Interface variants of an antibody Fv against a DUF3795 domain-containing protein

Target, a DUF3795 domain-containing protein: MARSRPNPGRQSLIRNSSSSPKTFSQRRFMEEEIISVCGLLCSSCDIMEATTKKEVAQRIVDWFRKEQDQEVNIEDIKCDGCRGDRTMHWSPDCWILKCCVDDRGLDYCNECADFPCQKLIDWSKESKGYAHALERLKELKRNPS

Starting Fv, numbered sequentially along each chain: VH: QVQLQESGPGLVKPSETLSLTCTVSGFPVSRYDNHWVRQAPGKGLEWLGVIDWEGNKFYNTPFTSRLTISVDTSKNQFSLKLSSVTAADTAVYYCAREDYDPLDHWGQGTLVTVSS VL: EIVLTQSPDFQSVTPKEKVTITCRASQSINSNLHWYQQKPDQSPKLLIKHASKLESGIPSRFSGSGSGTDFTLTINSLEAEDAATYYCQQSYIYPLTFGQGTKLEIK

In silico complex, binder last:
């Protein structure tokens, strides 16, 4: 059994406070967007932000306690991205990460000949955030930079 | 101040296409997720679909073959087209803005009647 | 598709009473549940977001609670202008869905 951590059910627990950071694809004048193998926006992910900001990590712990009735170790609230240090990954046993990176040696699922595969389509229906992630990968395939 | 306003014909014949436009002010249409919701007379709310801030579209299952949502950023508008309408499509149609999941602002609604 | 079932469908209440409306989701939606008020001939108005957060400008007599599958909207000390239909709505999975509504009447 993998030691997968509870998924918060959203890509960002504090994604949009008051001024929306919605992107306009102005990538060369902003911090580089970091997109996961499955299409989630890592650069907007509060778990990745929490890796270097203890205050954010504490808010995530509080969220798990309140919304999921789960106690999580604040030292586990970290993520270095899908292509970073696997021991610093929020979900190191993610099946998409294993398939895309470990088995197929790809940077993103949209580089796979089977994209979008049925398992990925089924996964995308599990939450609104995953639906957005899949559409982001489709758009990147149509408009590669 | 945030405002949304629906406009379009109030009467549509069966088998034709229902076409509505939402004109928004107080925010750029391209910076938010924008939704269509309808309410048949005396009934509850039914979500139709959304066009998100990246231009992606998601439709409620019964409408995937008949519904088109589009955006015109130059006019700060987004639109709905529902083809092949029947009397079951008679409803008040609302446009609404999503701010971080909830639909925080709604238009006043426009009644569309489908009748011969 | 997530079905939201509200209870009761209808309730006649006396002013100043406490009113409780429930919403049950057919599967866990965490706290991705929002409450709206719709008065006759008006569009819906957001009351409570993310299960428990009061929207700006909404009177403090309104509150929400719950997570997972069971959610509650509470009106402490009902006022006459609270006569309306109340809807819950989930934002966890597409398609977005609403509960069937709860109509409150005064008296």
């Amino acid at each position: 059994m993998a030691r997968s951590r509870p998924n918060p059910g959203r890509q960002s627990l504090i994604r949009n406070s008051s001024s929306s950071p919605k992107t306009f694809s102005q990538r060369r004048f902003m911090e580089e967007e970091i997109i996961s193998v499955c299409g989630l926006l890592c650069s907007s992910c509060d778990i990745m932000e929490a890796t270097t900001k203890k205050e954010v990590a504490q808010r995530i712990v509080d969220w798990f306690r309140k919304e999921q009735d789960q106690e999580v170790n604040i030292e586990d609230i970290k993520c270095d991205g899908c292509r970073g240090d696997r021991t610093m990954h929020w979900s190191p046993d993610c099946w998409i990460l294993k398939c895309c990176v470990d088995d197929r040696g790809l940077d993103y699922c949209n580089e796979c000949a089977d994209f979008p595969c049925q398992k990925l389509i089924d996964w995308s229906k599990e939450s609104k955030g995953y639906a957005h992630a899949l559409e982001r990968l489709k758009e990147l395939k149509r408009n590669p930079s | 101040q945030v405002q949304l306003q629906e406009s379009g014909p109030g009467l549509v014949k069966p088998s034709e296409t229902l076409s509505l436009t939402c004109t928004v002010s107080g925010f750029p249409v391209s910076r938010y997720d924008n939704h269509w919701v309808r309410q048949a007379p005396g009934k509850g709310l039914e979500w139709l679909g959304v066009i998100d801030w990246e231009g992606n579209k998601f439709y409620n299952t019964p409408f995937t073959s008949r519904l088109t949502i589009s955006v015109d950023t130059s006019k700060n508008q987004f639109s709905l087209k529902l083809s092949s309408v029947t009397a079951a499509d008679t409803a008040v149609y609302y446009c609404a803005r999503e701010d971080y999941d909830p639909l925080d602002h709604w238009g006043q609604g426009t009644l569309v009647t489908v009748s011969s | 598709e997530i079905v939201l079932t509200q209870s009761p469908d209808f309730q006649s209440v006396t002013p100043k009473e406490k009113v409780t409306i429930t919403c049950r989701a057919s599967q866990s939606i965490n706290s991705n549940l929002h409450w709206y008020q719709q008065k006759p001939d008006q569009s819906p108005k957001l009351l409570i977001k993310h299960a428990s957060k009061l929207e700006s400008g909404i009177p403090s007599r309104f509150s929400g609670s719950g997570s997972g599958t069971d959610f509650t909207l509470t009106i402490n000390s009902l006022e006459a202008e609270d006569a309306a239909t109340y809807y819950c709505q989930q934002s966890y999975i597409y398609p977005l869905t609403f509960g069937q509504g709860t109509k409150l009447e005064i008296k």

All structures and outcomes described here were computed rather than measured, and remain plausible but untested predictions.

Design 1 carried light-chain Y92N. The tyrosine had rested against target G9 and S127, with its backbone hydrogen-bonded to that of target K128. This design was predicted to bind more tightly than the starting Fv and became the baseline. Asparagine kept the backbone bond but gave up the packing, and light-chain N30 lost its hydrogen bond to target Q68. The ring therefore appeared dispensable, although the contacts did not explain the gain.

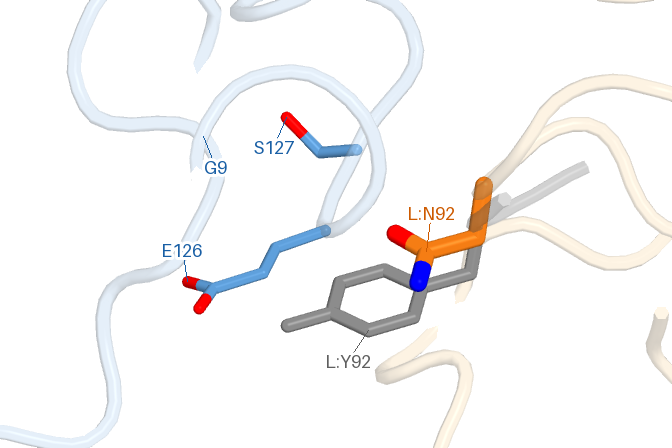
Light-chain Y92N near target G9, E126 and S127, with the old side chain in gray, the new one in orange and target residues in blue. Here and below, any dashes link polar atoms that lie close in one sampled model; the text counts only contacts that most of the models share.

Design 2 introduced heavy-chain N56L in CDR-H2, where asparagine had lain against target E135. The edit was expected to help greatly and was carried forward. Leucine contacted target E135, R136 and E139, probably because its nonpolar side chain suited the aliphatic stems of these charged helical residues. As the Fv shifted, light-chain N30 regained its bond to target Q68, light-chain S31 added a backbone hydrogen bond to target E67, and light-chain I93 left target E126.

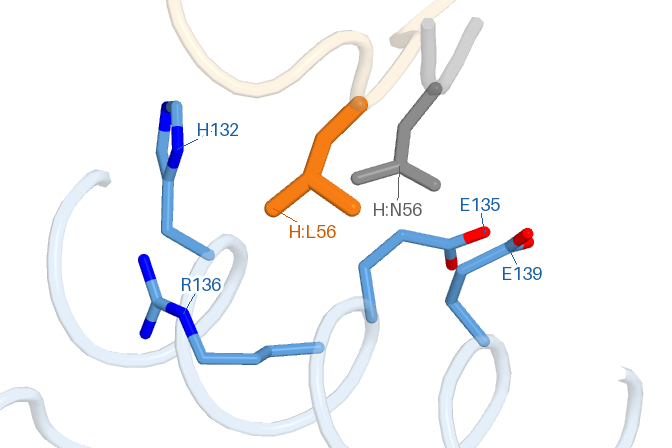
Heavy-chain N56L with target H132, E135, R136 and E139.

Design 3 combined heavy-chain R31K/Y100D. In the baseline, the arginine had touched target S25 and the tyrosine target R15. Tighter binding was predicted, and both edits entered the baseline. The Fv moved, leaving the lysine only grazing target P21 and the aspartate only grazing target R15 and N16. A negative charge near that target arginine may have been favorable, but neither edit was tested alone.

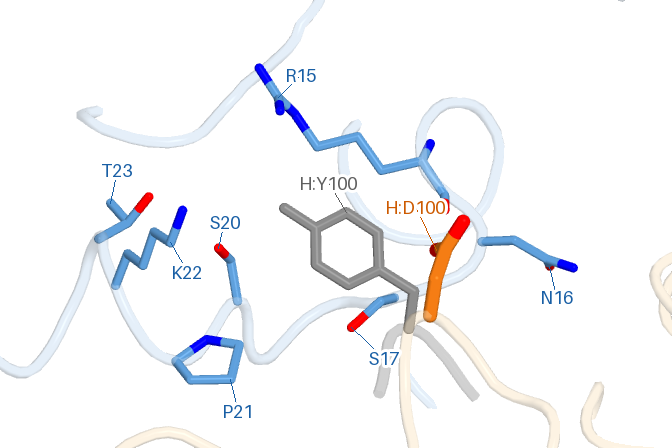
Heavy-chain Y100D with nearby target residues, including R15, N16 and P21.

In design 4, heavy-chain K31M/D101L replaced the lysine at the edge of target P21 and an aspartate that had formed a salt bridge with target K128. The pair was expected to hurt and was dropped. In the repositioned complex, methionine just reached target S25, while leucine lay against target K128 without offsetting its charge. Loss of the salt bridge was a likely cause, though the methionine may have contributed.

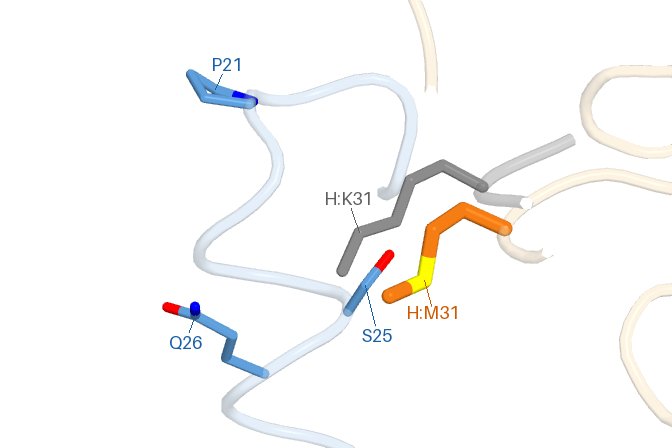
Heavy-chain K31M with target P21, S25 and Q26.

Design 5 carried light-chain S31V/I93L. The serine had hydrogen-bonded to target E67 through backbone and side chain, and the isoleucine was by then back against target E126. The design was predicted to bind more weakly than the baseline. Valine made no lasting contact, and leucine settled on target S127. Light-chain S91 replaced N92 as the backbone partner of target K128, and light-chain N30 lost its bond to target Q68. Either the missing hydroxyl or the altered branching could have disturbed this polar network.

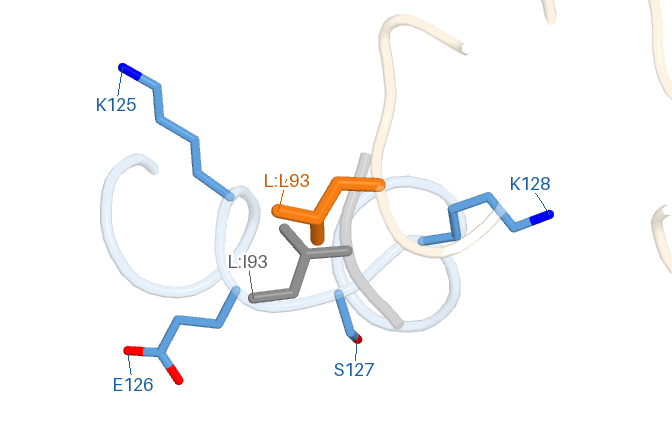
Light-chain I93L with target K125, E126, S127 and K128.

Heavy-chain F58V, in design 6, removed a ring that had covered target A131, H132 and E135. Much weaker binding was predicted, so the baseline stood. The Fv shifted, and valine retained only a glancing contact with target E135. It was presumably too short to span the helical surface that phenylalanine had occupied.

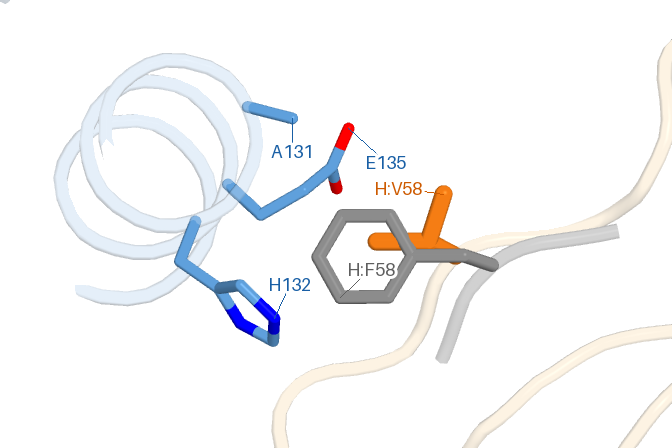
Heavy-chain F58V with target A131, H132 and E135.

Design 7 made the single edit light-chain I93D, at the isoleucine that leaned on target E126. This was expected to hurt severely and was not kept. Aspartate only skimmed target E126, S127 and K128. Although light-chain S91 gained a backbone bond to target K128, heavy-chain E98 lost its salt bridge to that lysine, and light-chain Y94 parted from target A131. Repulsion from target E126, together with lost nonpolar contact, may have displaced the loop.

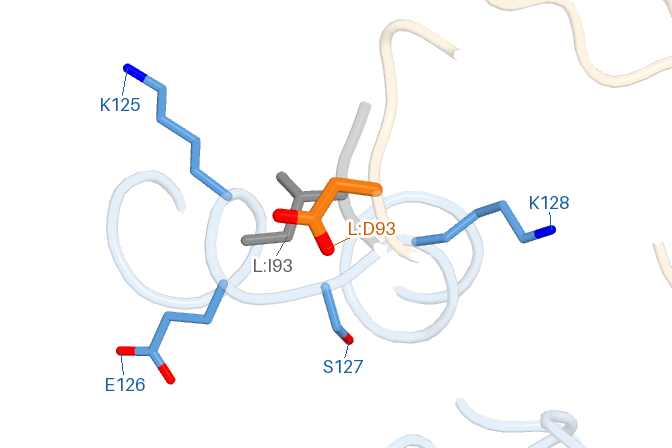
Light-chain I93D with target K125, E126, S127 and K128.

Design 8 joined heavy-chain F58H/light-chain S31H, altering the ring over target A131, H132 and E135 and the serine bonded to target E67. It was predicted to bind far more weakly than the baseline. The heavy-chain histidine kept the same neighbors, whereas the light-chain histidine found no stable partner and light-chain N30 lost its bond to target Q68. The missing hydrogen bonds, a more polar ring against the helix, or both could have been responsible.

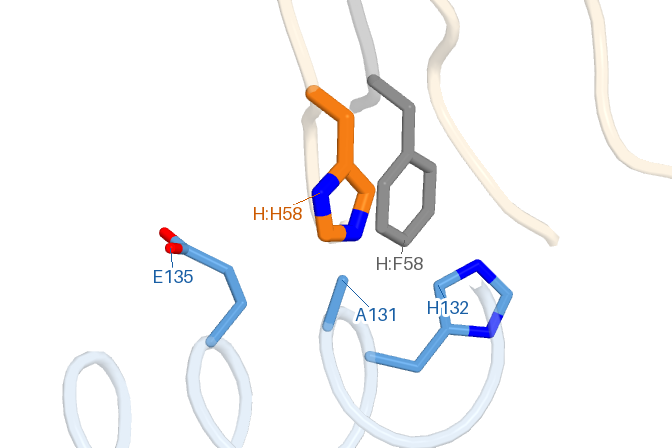
Heavy-chain F58H with target A131, H132 and E135.

In design 9, light-chain N30S shortened a residue that had contacted target W63 and E67 and hydrogen-bonded to target Q68. The prediction was for weaker binding, and asparagine was retained. Serine made only marginal contact with target Q68, and neighboring light-chain S31 lost its backbone bond to target E67. The longer amide probably supplied the reach to hold CDR-L1 against this helix.

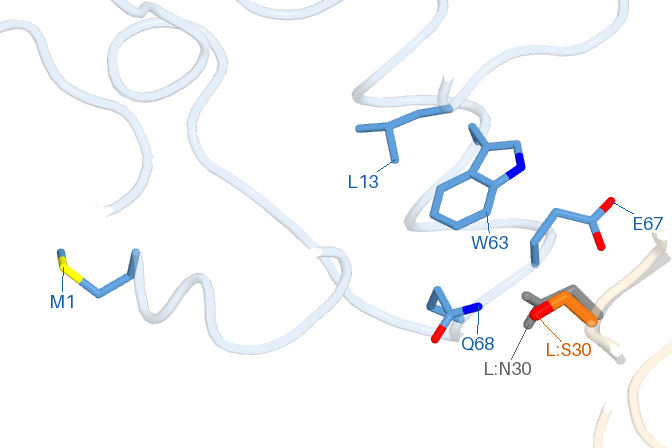
Light-chain N30S with nearby target residues, including W63, E67 and Q68.

Design 10 carried heavy-chain Y32F/light-chain Y94R. The heavy-chain tyrosine had made no persistent contact, while the light-chain tyrosine had fitted against target K128, A131 and H132 and hydrogen-bonded to the histidine. Together the edits were expected to hurt greatly, and neither was kept. The Fv could not be placed reliably on the target, so no new contacts could be assigned. Exchanging an aromatic ring for a positive charge beside target K128 was the likelier cause, but that edit was not isolated.

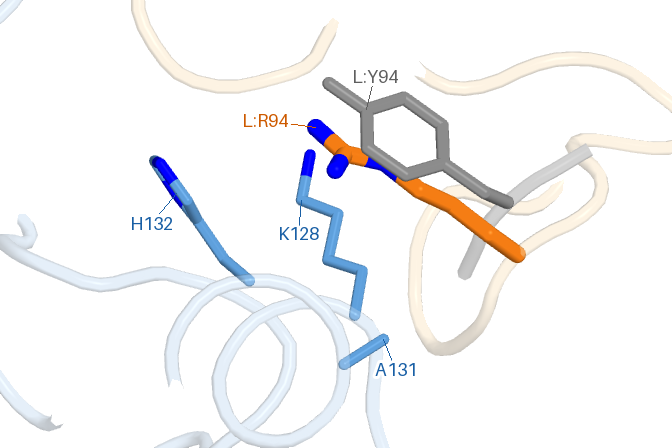
Light-chain Y94R with target K128, A131 and H132.

Design 11 applied heavy-chain D101H to the aspartate paired with target K128. Binding was predicted to be weaker than for the baseline. Histidine stayed against the lysine and formed a hydrogen bond to target N16, but the salt bridge was gone. The accompanying shift also broke the light-chain N30 bond to target Q68 and the light-chain S31 backbone bond to target E67. Taken with design 4, this suggested that negative charge mattered more here than contact alone.

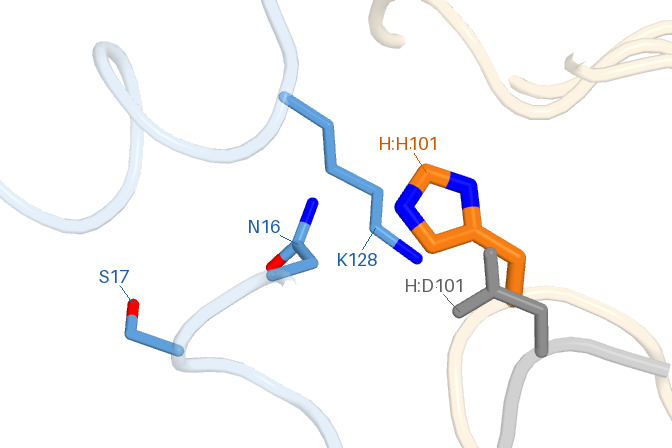
Heavy-chain D101H with target N16, S17 and K128.

Design 12 combined heavy-chain W53A/light-chain N30S. The tryptophan had rested on target L41, and the asparagine had engaged target W63, E67 and Q68. The combination was expected to hurt and was set aside. Neither smaller residue kept a consistent contact, and light-chain S31 lost its hydrogen bonding to target E67. Both probably lacked reach, but because the light-chain edit had been unfavorable alone, the share due to alanine was unclear.

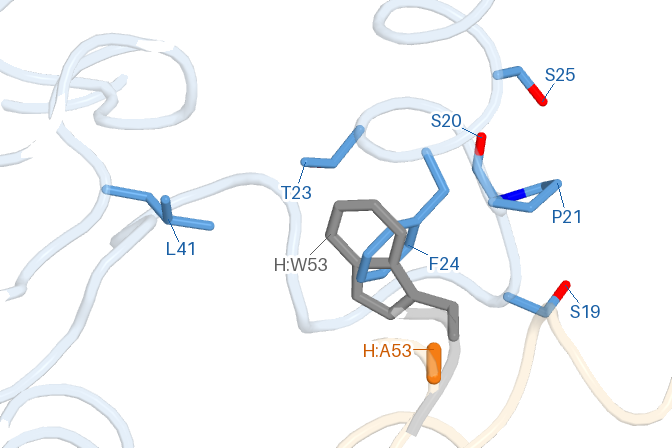
Heavy-chain W53A with nearby target residues, including P21, F24 and L41.

Heavy-chain S30L, in design 13, changed a CDR-H1 serine that had no regular partner on the target. This design was predicted to bind more weakly, leaving the baseline unchanged. Leucine likewise failed to engage the target. The Fv shifted, but the contacts offered no explanation for the loss.

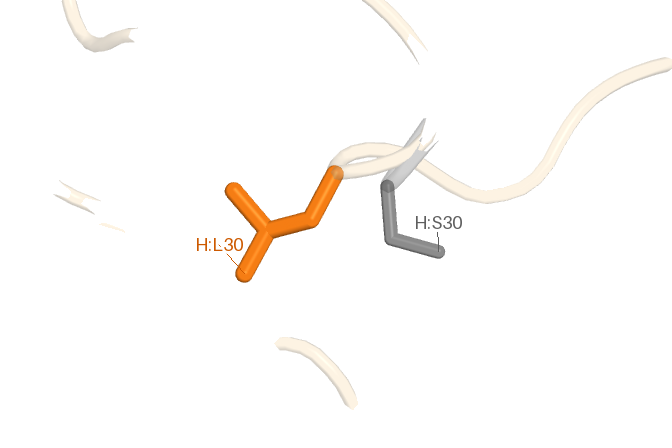
Heavy-chain S30L, with no target residue close enough to be drawn.

Design 14 carried heavy-chain W53V alone, at the tryptophan lying on target L41. The edit was expected to hurt and was not adopted. Valine held no contact with the target, and as the Fv moved, light-chain N30 lost its bond to target Q68 and light-chain S31 its backbone bond to target E67. The large indole may have both reached the target leucine and steadied the orientation of the whole Fv.

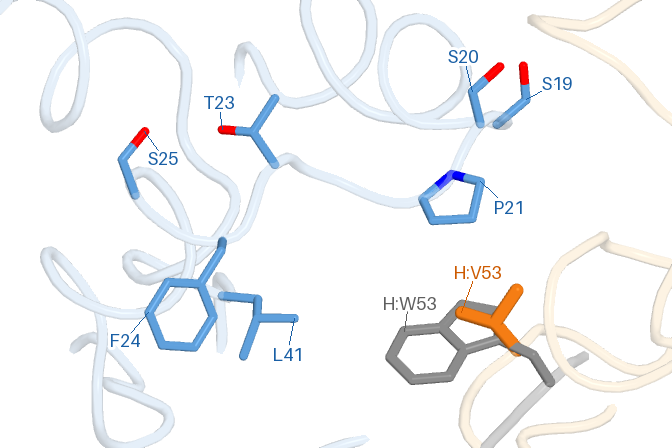
Heavy-chain W53V with nearby target residues, including P21, F24 and L41.

The best overall was design 3, which carried light-chain Y92N and heavy-chain R31K/N56L/Y100D and was predicted to bind far more tightly than the starting Fv, with a confidently modelled interface.

Its sequence was: VH: QVQLQESGPGLVKPSETLSLTCTVSGFPVSKYDNHWVRQAPGKGLEWLGVIDWEGLKFYNTPFTSRLTISVDTSKNQFSLKLSSVTAADTAVYYCAREDDDPLDHWGQGTLVTVSS VL: EIVLTQSPDFQSVTPKEKVTITCRASQSINSNLHWYQQKPDQSPKLLIKHASKLESGIPSRFSGSGSGTDFTLTINSLEAEDAATYYCQQSNIYPLTFGQGTKLEIK

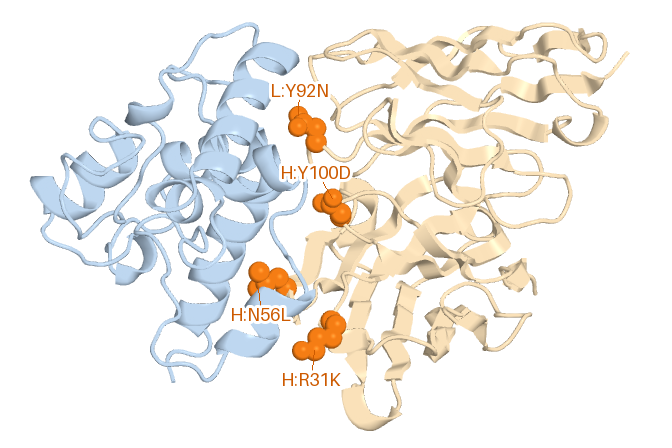
The whole final complex, with the target in pale blue, the Fv in pale orange and side chains that differ from the start as orange spheres.

The predictions favored sizeable hydrophobic or aromatic side chains along the target helix from K128 to E139, supplied by heavy-chain L56 and F58 and light-chain Y94, with heavy-chain W53 reaching target L41. Acidic residues complemented this surface: heavy-chain E98 and D101 paired with target K128, heavy-chain E54 paired with target R136, and heavy-chain D52 hydrogen-bonded to target H132. The preferred light-chain residues were the polar N30 and S31 facing target E67 and Q68, asparagine rather than tyrosine at position 92, and isoleucine at position 93 against target E126.

The predictions disfavored shrinking heavy-chain W53, heavy-chain F58 or light-chain N30, removing the negative charge of heavy-chain D101, and placing aspartate at light-chain position 93 or leucine at heavy-chain position 30. Replacing light-chain S31 or Y94 also appeared unfavorable, although that evidence came only from combined edits.